# Editing a nanobody against a TusA family sulfurtransferase

The target is a sulfurtransferase TusA family protein from Argonema, possibly a single domain of it.

Target sequence: MSNPALSTPDAHLDLRGTPCPINFVRTKLRLEQMSQGSLLEVWLDPGEPIEQVPDSLVMEGYQLEQVEDRNGFFAILVRRPLD

Starting nanobody, numbered sequentially: QVQLVESGGGLVQAGGSLRLSCAASGRTSSVKDMGWFRQAPGKEREFVAAINLKWGITYYADSVKGRFTISRDNAKNTVYLQMNSLKPEDTAVYYCAADTRYTTSPEPSDYDYWGQGTQVTVSS

In silico complex, binder last:
């Protein structure tokens, strides 16, 4: 039986090479331009980006649905919540 | 090196509940995800549930959604599997698995450490 574990994102944002906190700000701005319930895939560098951006997004009330190590960077899936 | 020890298995009647525990020891700061797999006689090991330890992201196999809940207690380096509404088809050896990367994955090959397993038997 197939496993439908991965959601299909509605948009993609490549933030490799983008330092904290700018990467968080760009993620938040992008999410707020999307419809409620939309899913954004974000690419982040190792180090401070992956250690800080997901925490900041969760603190702001966004839904972190997946974190995946892609051998040299990380992909996260973050959902803009429904009100 | 990380060691995983499962507990809480046993015999239960259909419709009943069990809670499994998996305690991690050793270099636990390196562990990023933990999960549960199960293997029935004559079948391949199958994914049950997984949790990311930092953010609490959970994944479930379709066959257990709504019945099983994975949770964590980071202070005790332990994850739990609450199994409700158990069916005879849930009978298996349940294995705890852990992984040092951020990969909450249904694939056994993505997990670096494994426990010895605990038997769960659901009688009709």
């Amino acid at each position: 039986m197939s496993n439908p574990a991965l959601s299909t994102p509605d948009a993609h944002l490549d933030l490799r090479g983008t330092p904290c906190p700018i990467n968080f700000v760009r993620t938040k701005l992008r999410l707020e331009q999307m419809s409620q319930g939309s899913l954004l895939e974000v690419w982040l560098d190792p180090g401070e980006p992956i250690e800080q951006v997901p925490d900041s997004l969760v603190m702001e009330g966004y839904q972190l649905e997946q974190v995946e190590d892609r051998n040299g960077f990380f992909a996260i899936l973050v959902r803009r919540p429904l009100d | 090196q990380v060691q995983l020890v499962e507990s809480g298995g046993g015999l239960v009647q259909a419709g009943g509940s069990l809670r499994l525990s998996c305690a991690a020891s050793g270099r636990t700061s390196s562990v990023k995800d933990m999960g549960w797999f199960r293997q029935a006689p004559g079948k391949e090991r199958e994914f049950v549930a997984a949790i990311n330890l930092k953010w609490g992201i959970t994944y479930y196999a379709d066959s257990v959604k709504g019945r099983f809940t994975i949770s964590r207690d980071n202070a005790k380096n332990t994850v739990y599997l609450q199994m409700n509404s158990l069916k005879p088809e849930d009978t298996a050896v349940y294995y705890c698995a852990a992984d040092t990367r951020y990969t909450t994955s249904p694939e056994p090959s993505d997990y670096d450490y494994w426990g010895q397993g605990t038997q769960v038997t659901v009688s009709s």

All structures and binding outcomes here are computed predictions, not measurements.

## Ser105Arg/Pro106Val

In the binder's CDR3 loop, Ser105 has no steady partner, and Pro106 rests on target Asn3. When both edits are introduced, predicted binding holds steady. Val106 meets target Pro4, while Arg105 only grazes target Asp69 and Asn71, so one small contact seems to replace another. The starting design remains the running best.

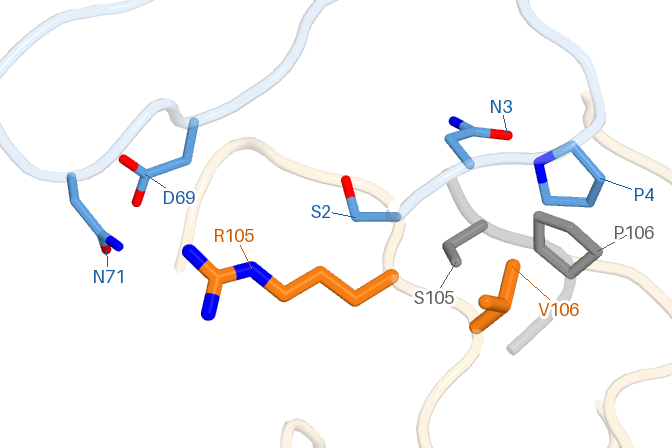
Ser105Arg/Pro106Val, with old side chains gray, new ones orange, and target Ser2, Asn3, Pro4, Asp69 and Asn71 blue. Each close-up shows one of several predicted models, with close polar atoms joined by dashes; a bond that most other predictions lack is treated as absent in the text.

## Lys54Tyr/Tyr59Leu

In CDR2, Lys54 forms a salt bridge with target Asp55 and hydrogen-bonds to the backbone of target Glu51. Tyr59 lies against target Gln66. The predicted outcome for binding is a decline. The variant cannot be placed reliably on the target. Losing the charge pair may matter, but neither edit is isolated.

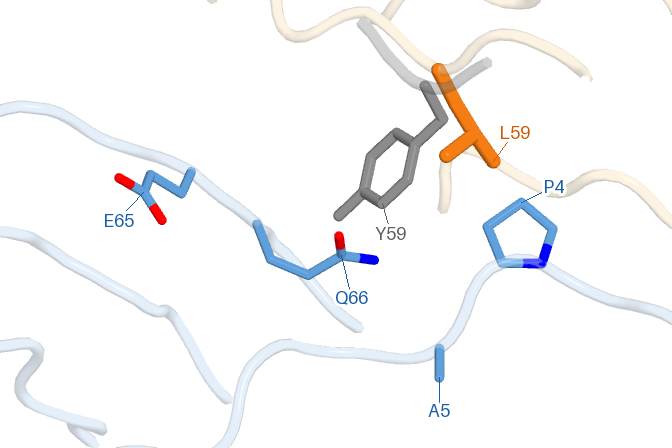
Tyr59Leu with target Pro4, Ala5, Glu65 and Gln66.

## Tyr102Arg

Tyr102 in CDR3 sits against target Val67 and Phe74 and shares a backbone hydrogen bond with target Asp69. The edit is flagged as probably looser than the running best in the prediction. No dependable binding geometry emerges. Charged arginine plausibly suits this nonpolar patch less than an aromatic ring does.

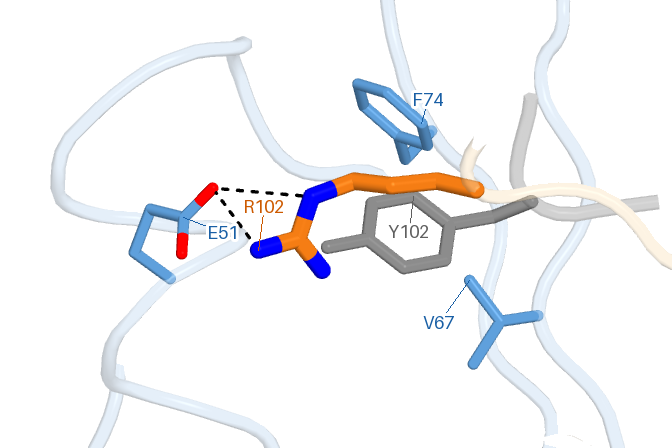
Tyr102Arg with target Glu51, Val67 and Phe74.

## Lys54Asn/Pro106Tyr

These edits replace the lysine that bonds to target Glu51 and Asp55 and the proline beside target Asn3. When they enter the running best, predicted binding declines. The variant's placement is uncertain. Both variants lacking Lys54 fare worse, suggesting that its charge helps the starting design, though each carries another edit.

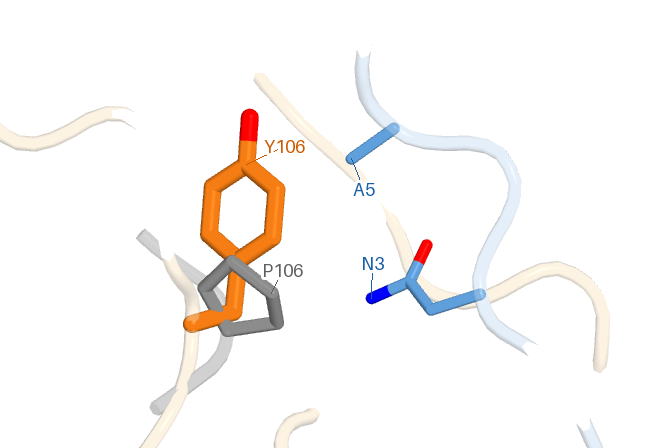
Pro106Tyr, laid onto the earlier design's pose, with target Asn3 and Ala5.

## Thr103His/Thr104Ile

In CDR3, Thr103 only brushes target Asp69, and Thr104 target Val67. The computed outcome for binding is an improvement. His103 lies against target Glu68 and hydrogen-bonds to it, while Ile104 lightly touches target Ala5 and Glu68. Histidine's longer reach may explain the gain, but either edit could contribute. Both are carried forward.

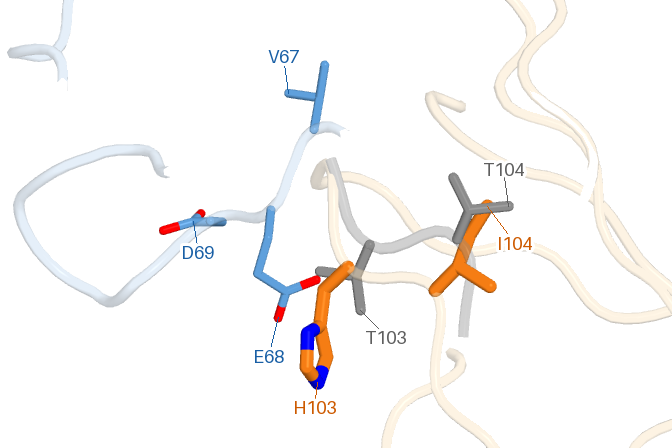
Thr103His/Thr104Ile with target Val67, Glu68 and Asp69.

## Tyr59Arg/Pro106Val/Glu107Ile

Binder Tyr59 now touches target Pro4 and Gln66, Pro106 touches target Asn3 and Pro4, and Glu107 has no stable contact. The prediction flags this variant as probably tighter than the running best.

The pose shifts. Arg59 hydrogen-bonds to target Asn3 and the Pro4 backbone and leans on target Leu6. Val106 makes a backbone hydrogen bond to target Asn3 and touches Pro4, while Ile107 covers target Met1, Ser2 and Asn3. Binder His103 trades its bond to target Glu68 for a backbone bond to Gln66. A fuller grip on the target's N-terminal loop likely drives the gain, and all three edits are kept.

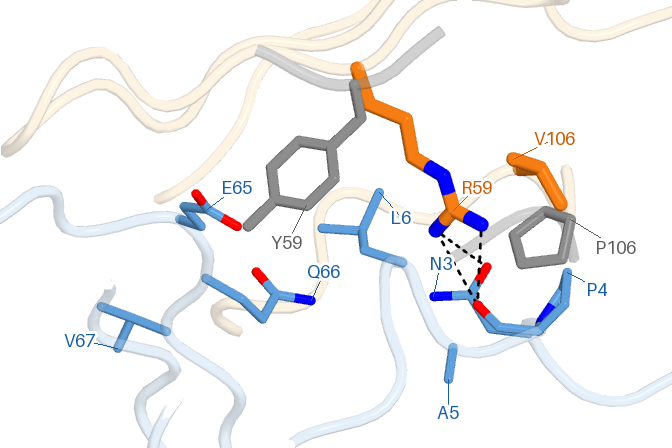
Tyr59Arg/Pro106Val with target Asn3 to Leu6 and Glu65 to Val67.

## His103Arg

Binder His103 makes a backbone hydrogen bond to target Gln66. When arginine is introduced here, predicted binding improves. Arg103 keeps that bond and adds a backbone bond to target Asn3, although binder Tyr102 leaves target Phe74. Because the bonds use the backbone, arginine may act by settling CDR3 between the target's strand and N-terminal loop. This variant becomes the running best.

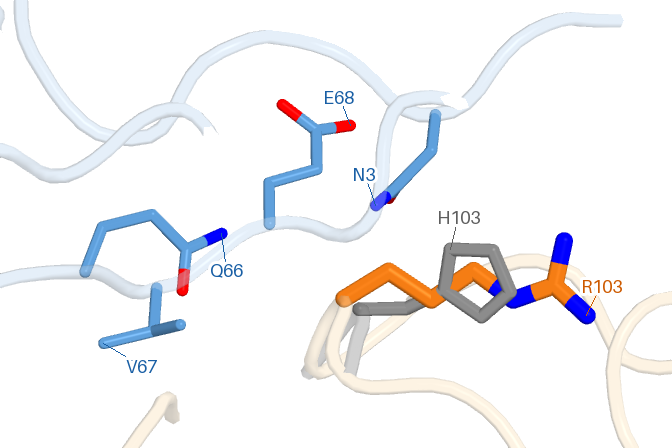
His103Arg with target Asn3, Gln66, Val67 and Glu68.

## Arg59Tyr

This edit restores tyrosine where binder Arg59 bonds to target Asn3 and Pro4 and touches Leu6. The predicted outcome is a large decline in binding. Tyr59 merely rests on target Ala5. Binder Ile104 gains a backbone bond to target Asn3 but leaves Leu6, and binder Ser105 and Val106 lose their hold on that asparagine. Arginine's long, hydrogen-donating side chain appears to organize the target's loop.

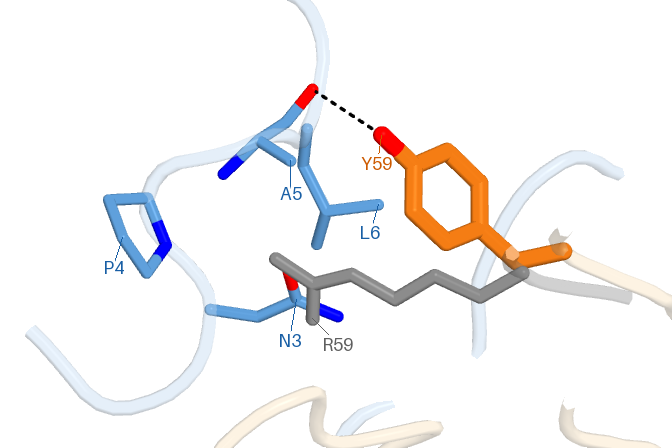
Arg59Tyr with target Asn3, Pro4, Ala5 and Leu6.

## Ile57Leu/Arg59Tyr/Ser105Arg

Ile57 in CDR2 lies along target Leu64, Glu65 and Gln66, Arg59 holds the target's N-terminal loop, and Ser105 now touches target Asn3. The variant is flagged as probably far looser in the model. Leu57 keeps the strand contacts and adds target Val67, but Tyr59 reaches only target Ala5, and Arg105 skims target Met1. Binder Arg101 lets go of target Asp69. Losing Arg59 could suffice to explain the drop, leaving leucine's effect unknown.

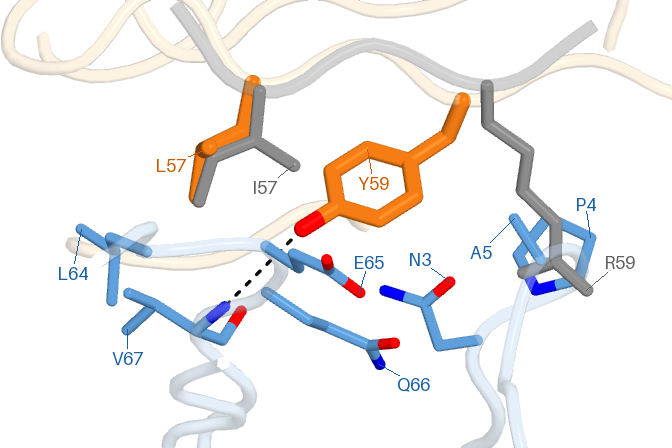
Ile57Leu/Arg59Tyr with target Asn3 to Ala5 and Leu64 to Val67.

## Asn52Leu

Asn52 in CDR2 has only a glancing contact with target Val67. When leucine takes its place, predicted binding falls sharply. Leu52 settles against that valine, and binder Tyr102 regains target Phe74. However, binder Arg59, Arg103 and Ile104 lose their links to target Pro4, Asn3 and Leu6, respectively. Closer nonpolar contact at the strand seems to come at the N-terminal loop's expense.

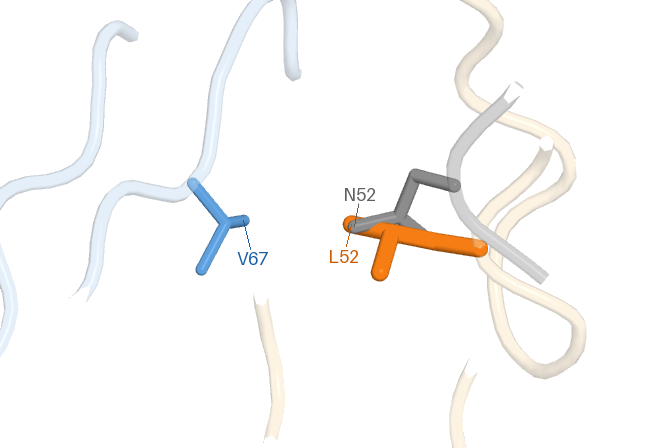
Asn52Leu with target Val67.

## Asp33Ser/Arg59Tyr/Ser105Arg

Asp33 in CDR1 has no steady partner, while binder Arg59 and Ser105 both engage target Asn3. The computed outcome is a steep decline in binding. Ser33 stays unengaged, Tyr59 touches target Pro4, and Arg105 touches target Asn3. Binder Tyr102 and Arg103 lose backbone bonds to target Asp69 and Asn3, respectively. Simple surface contact probably cannot replace Arg59's hydrogen bonds.

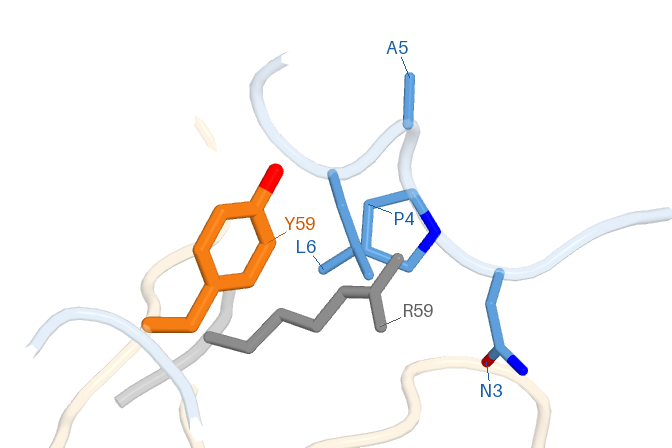
Arg59Tyr with target Asn3 to Leu6.

## Arg59Tyr/Ile107Glu

Both binder positions revert, removing Arg59's hold on the target's loop and the isoleucine beside target Ser2 and Asn3. The prediction flags the pair as probably much looser than the running best. Tyr59 grazes target Pro4, Glu65 and Gln66, and Glu107 hardly reaches target Met1. Binder Arg101 loses its salt bridge to target Asp69, suggesting that the disruption spreads beyond the loop.

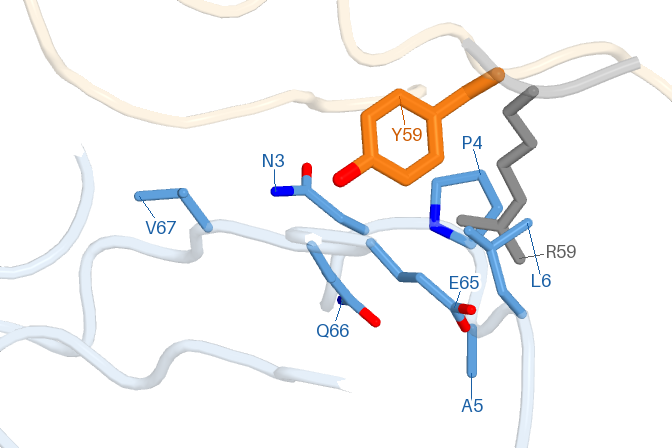
Arg59Tyr with target Asn3 to Leu6 and Glu65 to Val67.

## Arg59Tyr/Ser105Arg/Ile107Glu

All three outgoing binder residues contact target Asn3. When they are replaced together, predicted binding drops greatly. Tyr59 meets target Ala5, Arg105 brushes target Ser2 and Glu68, and Glu107 finds no lasting partner. Binder Phe47 picks up target Pro4, apparently too little to offset the weakened hold on Asn3.

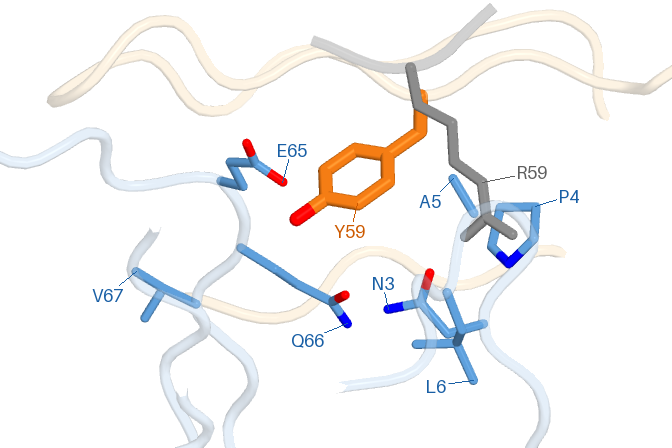
Arg59Tyr with target loop residues Asn3 to Leu6 and strand residues Glu65 to Val67.

## Ser105Arg

Only the small CDR3 serine beside target Asn3 changes here. The predicted outcome is a large decline in binding. Arg105 keeps that contact and gains a salt bridge to target Glu68. Yet binder Arg101 loses its bond to the target's Asp69 backbone, Arg103 its bond to target Asn3, and Ile104 its contact with target Leu6. Arginine was tolerated alongside Pro106Val in the starting design, so its bulk may be costly only in the shifted pose.

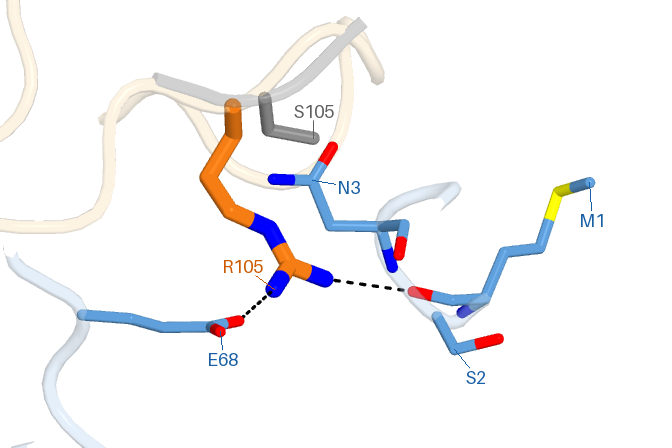
Ser105Arg with target Met1, Ser2, Asn3 and Glu68.

## Ile57Asn

Binder Ile57 spans target Leu64, Glu65 and Gln66. Asparagine here is flagged as probably far looser in the model. Asn57 hydrogen-bonds to the backbone of target Glu65 but touches only that residue. Binder Arg103 moves from target Gln66 to Val67 and Glu68, and binder Ile104 leaves target Leu6. A polar bond seems a poor trade for broad nonpolar coverage of the strand.

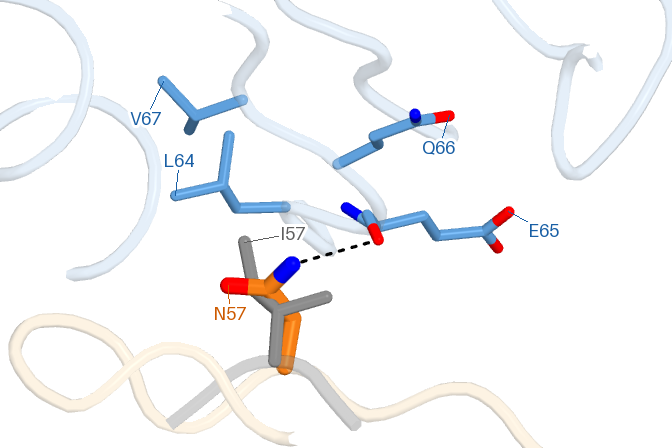
Ile57Asn with target Leu64 to Val67.

## Arg59Tyr/Ser105Arg/Asp112Ala

Binder Arg59 and Ser105 engage the target's N-terminal loop, while Asp112 in CDR3 has no steady contact. When these edits are introduced, predicted binding declines steeply. Tyr59 skims target Glu65 to Val67, Arg105 forms a salt bridge with target Glu68, and Ala112 remains unengaged. The first two edits are each damaging alone and likely explain the result.

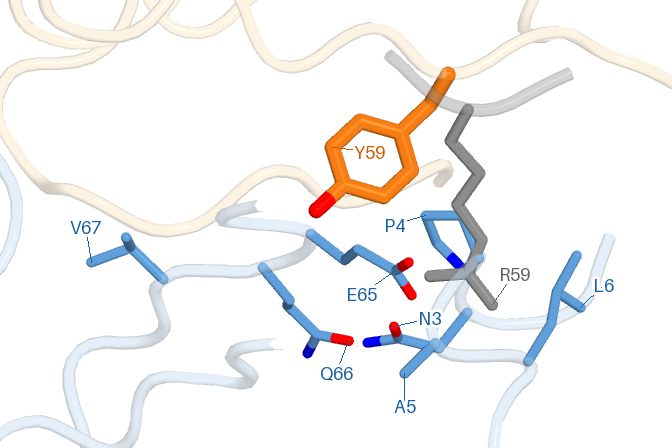
Arg59Tyr with target Asn3 to Leu6 and Glu65 to Val67.

## The resulting design

The overall best carries Tyr59Arg/Thr103Arg/Thr104Ile/Pro106Val/Glu107Ile. It is predicted to bind far better than the start, with a confidently modelled interface.

Final sequence: QVQLVESGGGLVQAGGSLRLSCAASGRTSSVKDMGWFRQAPGKEREFVAAINLKWGITRYADSVKGRFTISRDNAKNTVYLQMNSLKPEDTAVYYCAADTRYRISVIPSDYDYWGQGTQVTVSS

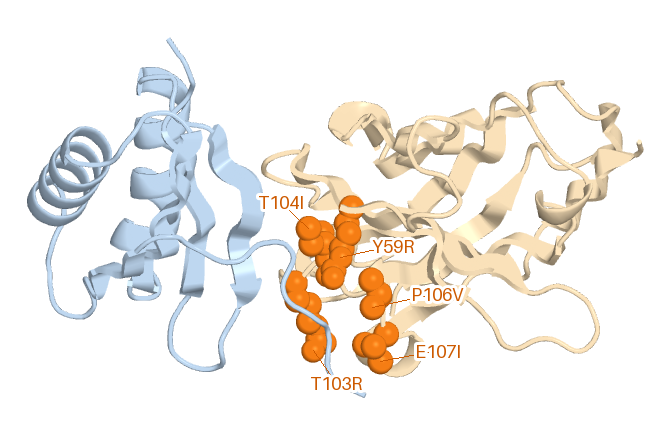
The whole complex, with the target pale blue, the binder pale orange and side chains that differ from the start as orange spheres.

## What this target wants

The predictions favor a binder that holds both the target's N-terminal loop and its Leu64 to Asp69 strand. At the loop, they favor arginine at binder position 59 for hydrogen bonding and a small serine at 105. Branched nonpolar residues at 104, 106 and 107 add contact, though none is tested alone. Arginine at 103 links loop and strand through its backbone.

Along the strand, they favor nonpolar Ile57 and aromatic Tyr102 in the binder. Two unedited binder residues also carry the interface: Trp55 covers target Pro54, Leu64 and Val67 and bonds to Asp55, while Arg101 pairs with target Asp69 and bonds to Asn71.

Edits to avoid in this design are Arg59Tyr, Ser105Arg, Ile57Asn and Asn52Leu. Tyr102Arg and the variants lacking Lys54 are disfavored in the starting design. A new salt bridge, hydrogen bond or nonpolar contact is not predicted to pay when it loosens the hold on the target's N-terminal loop.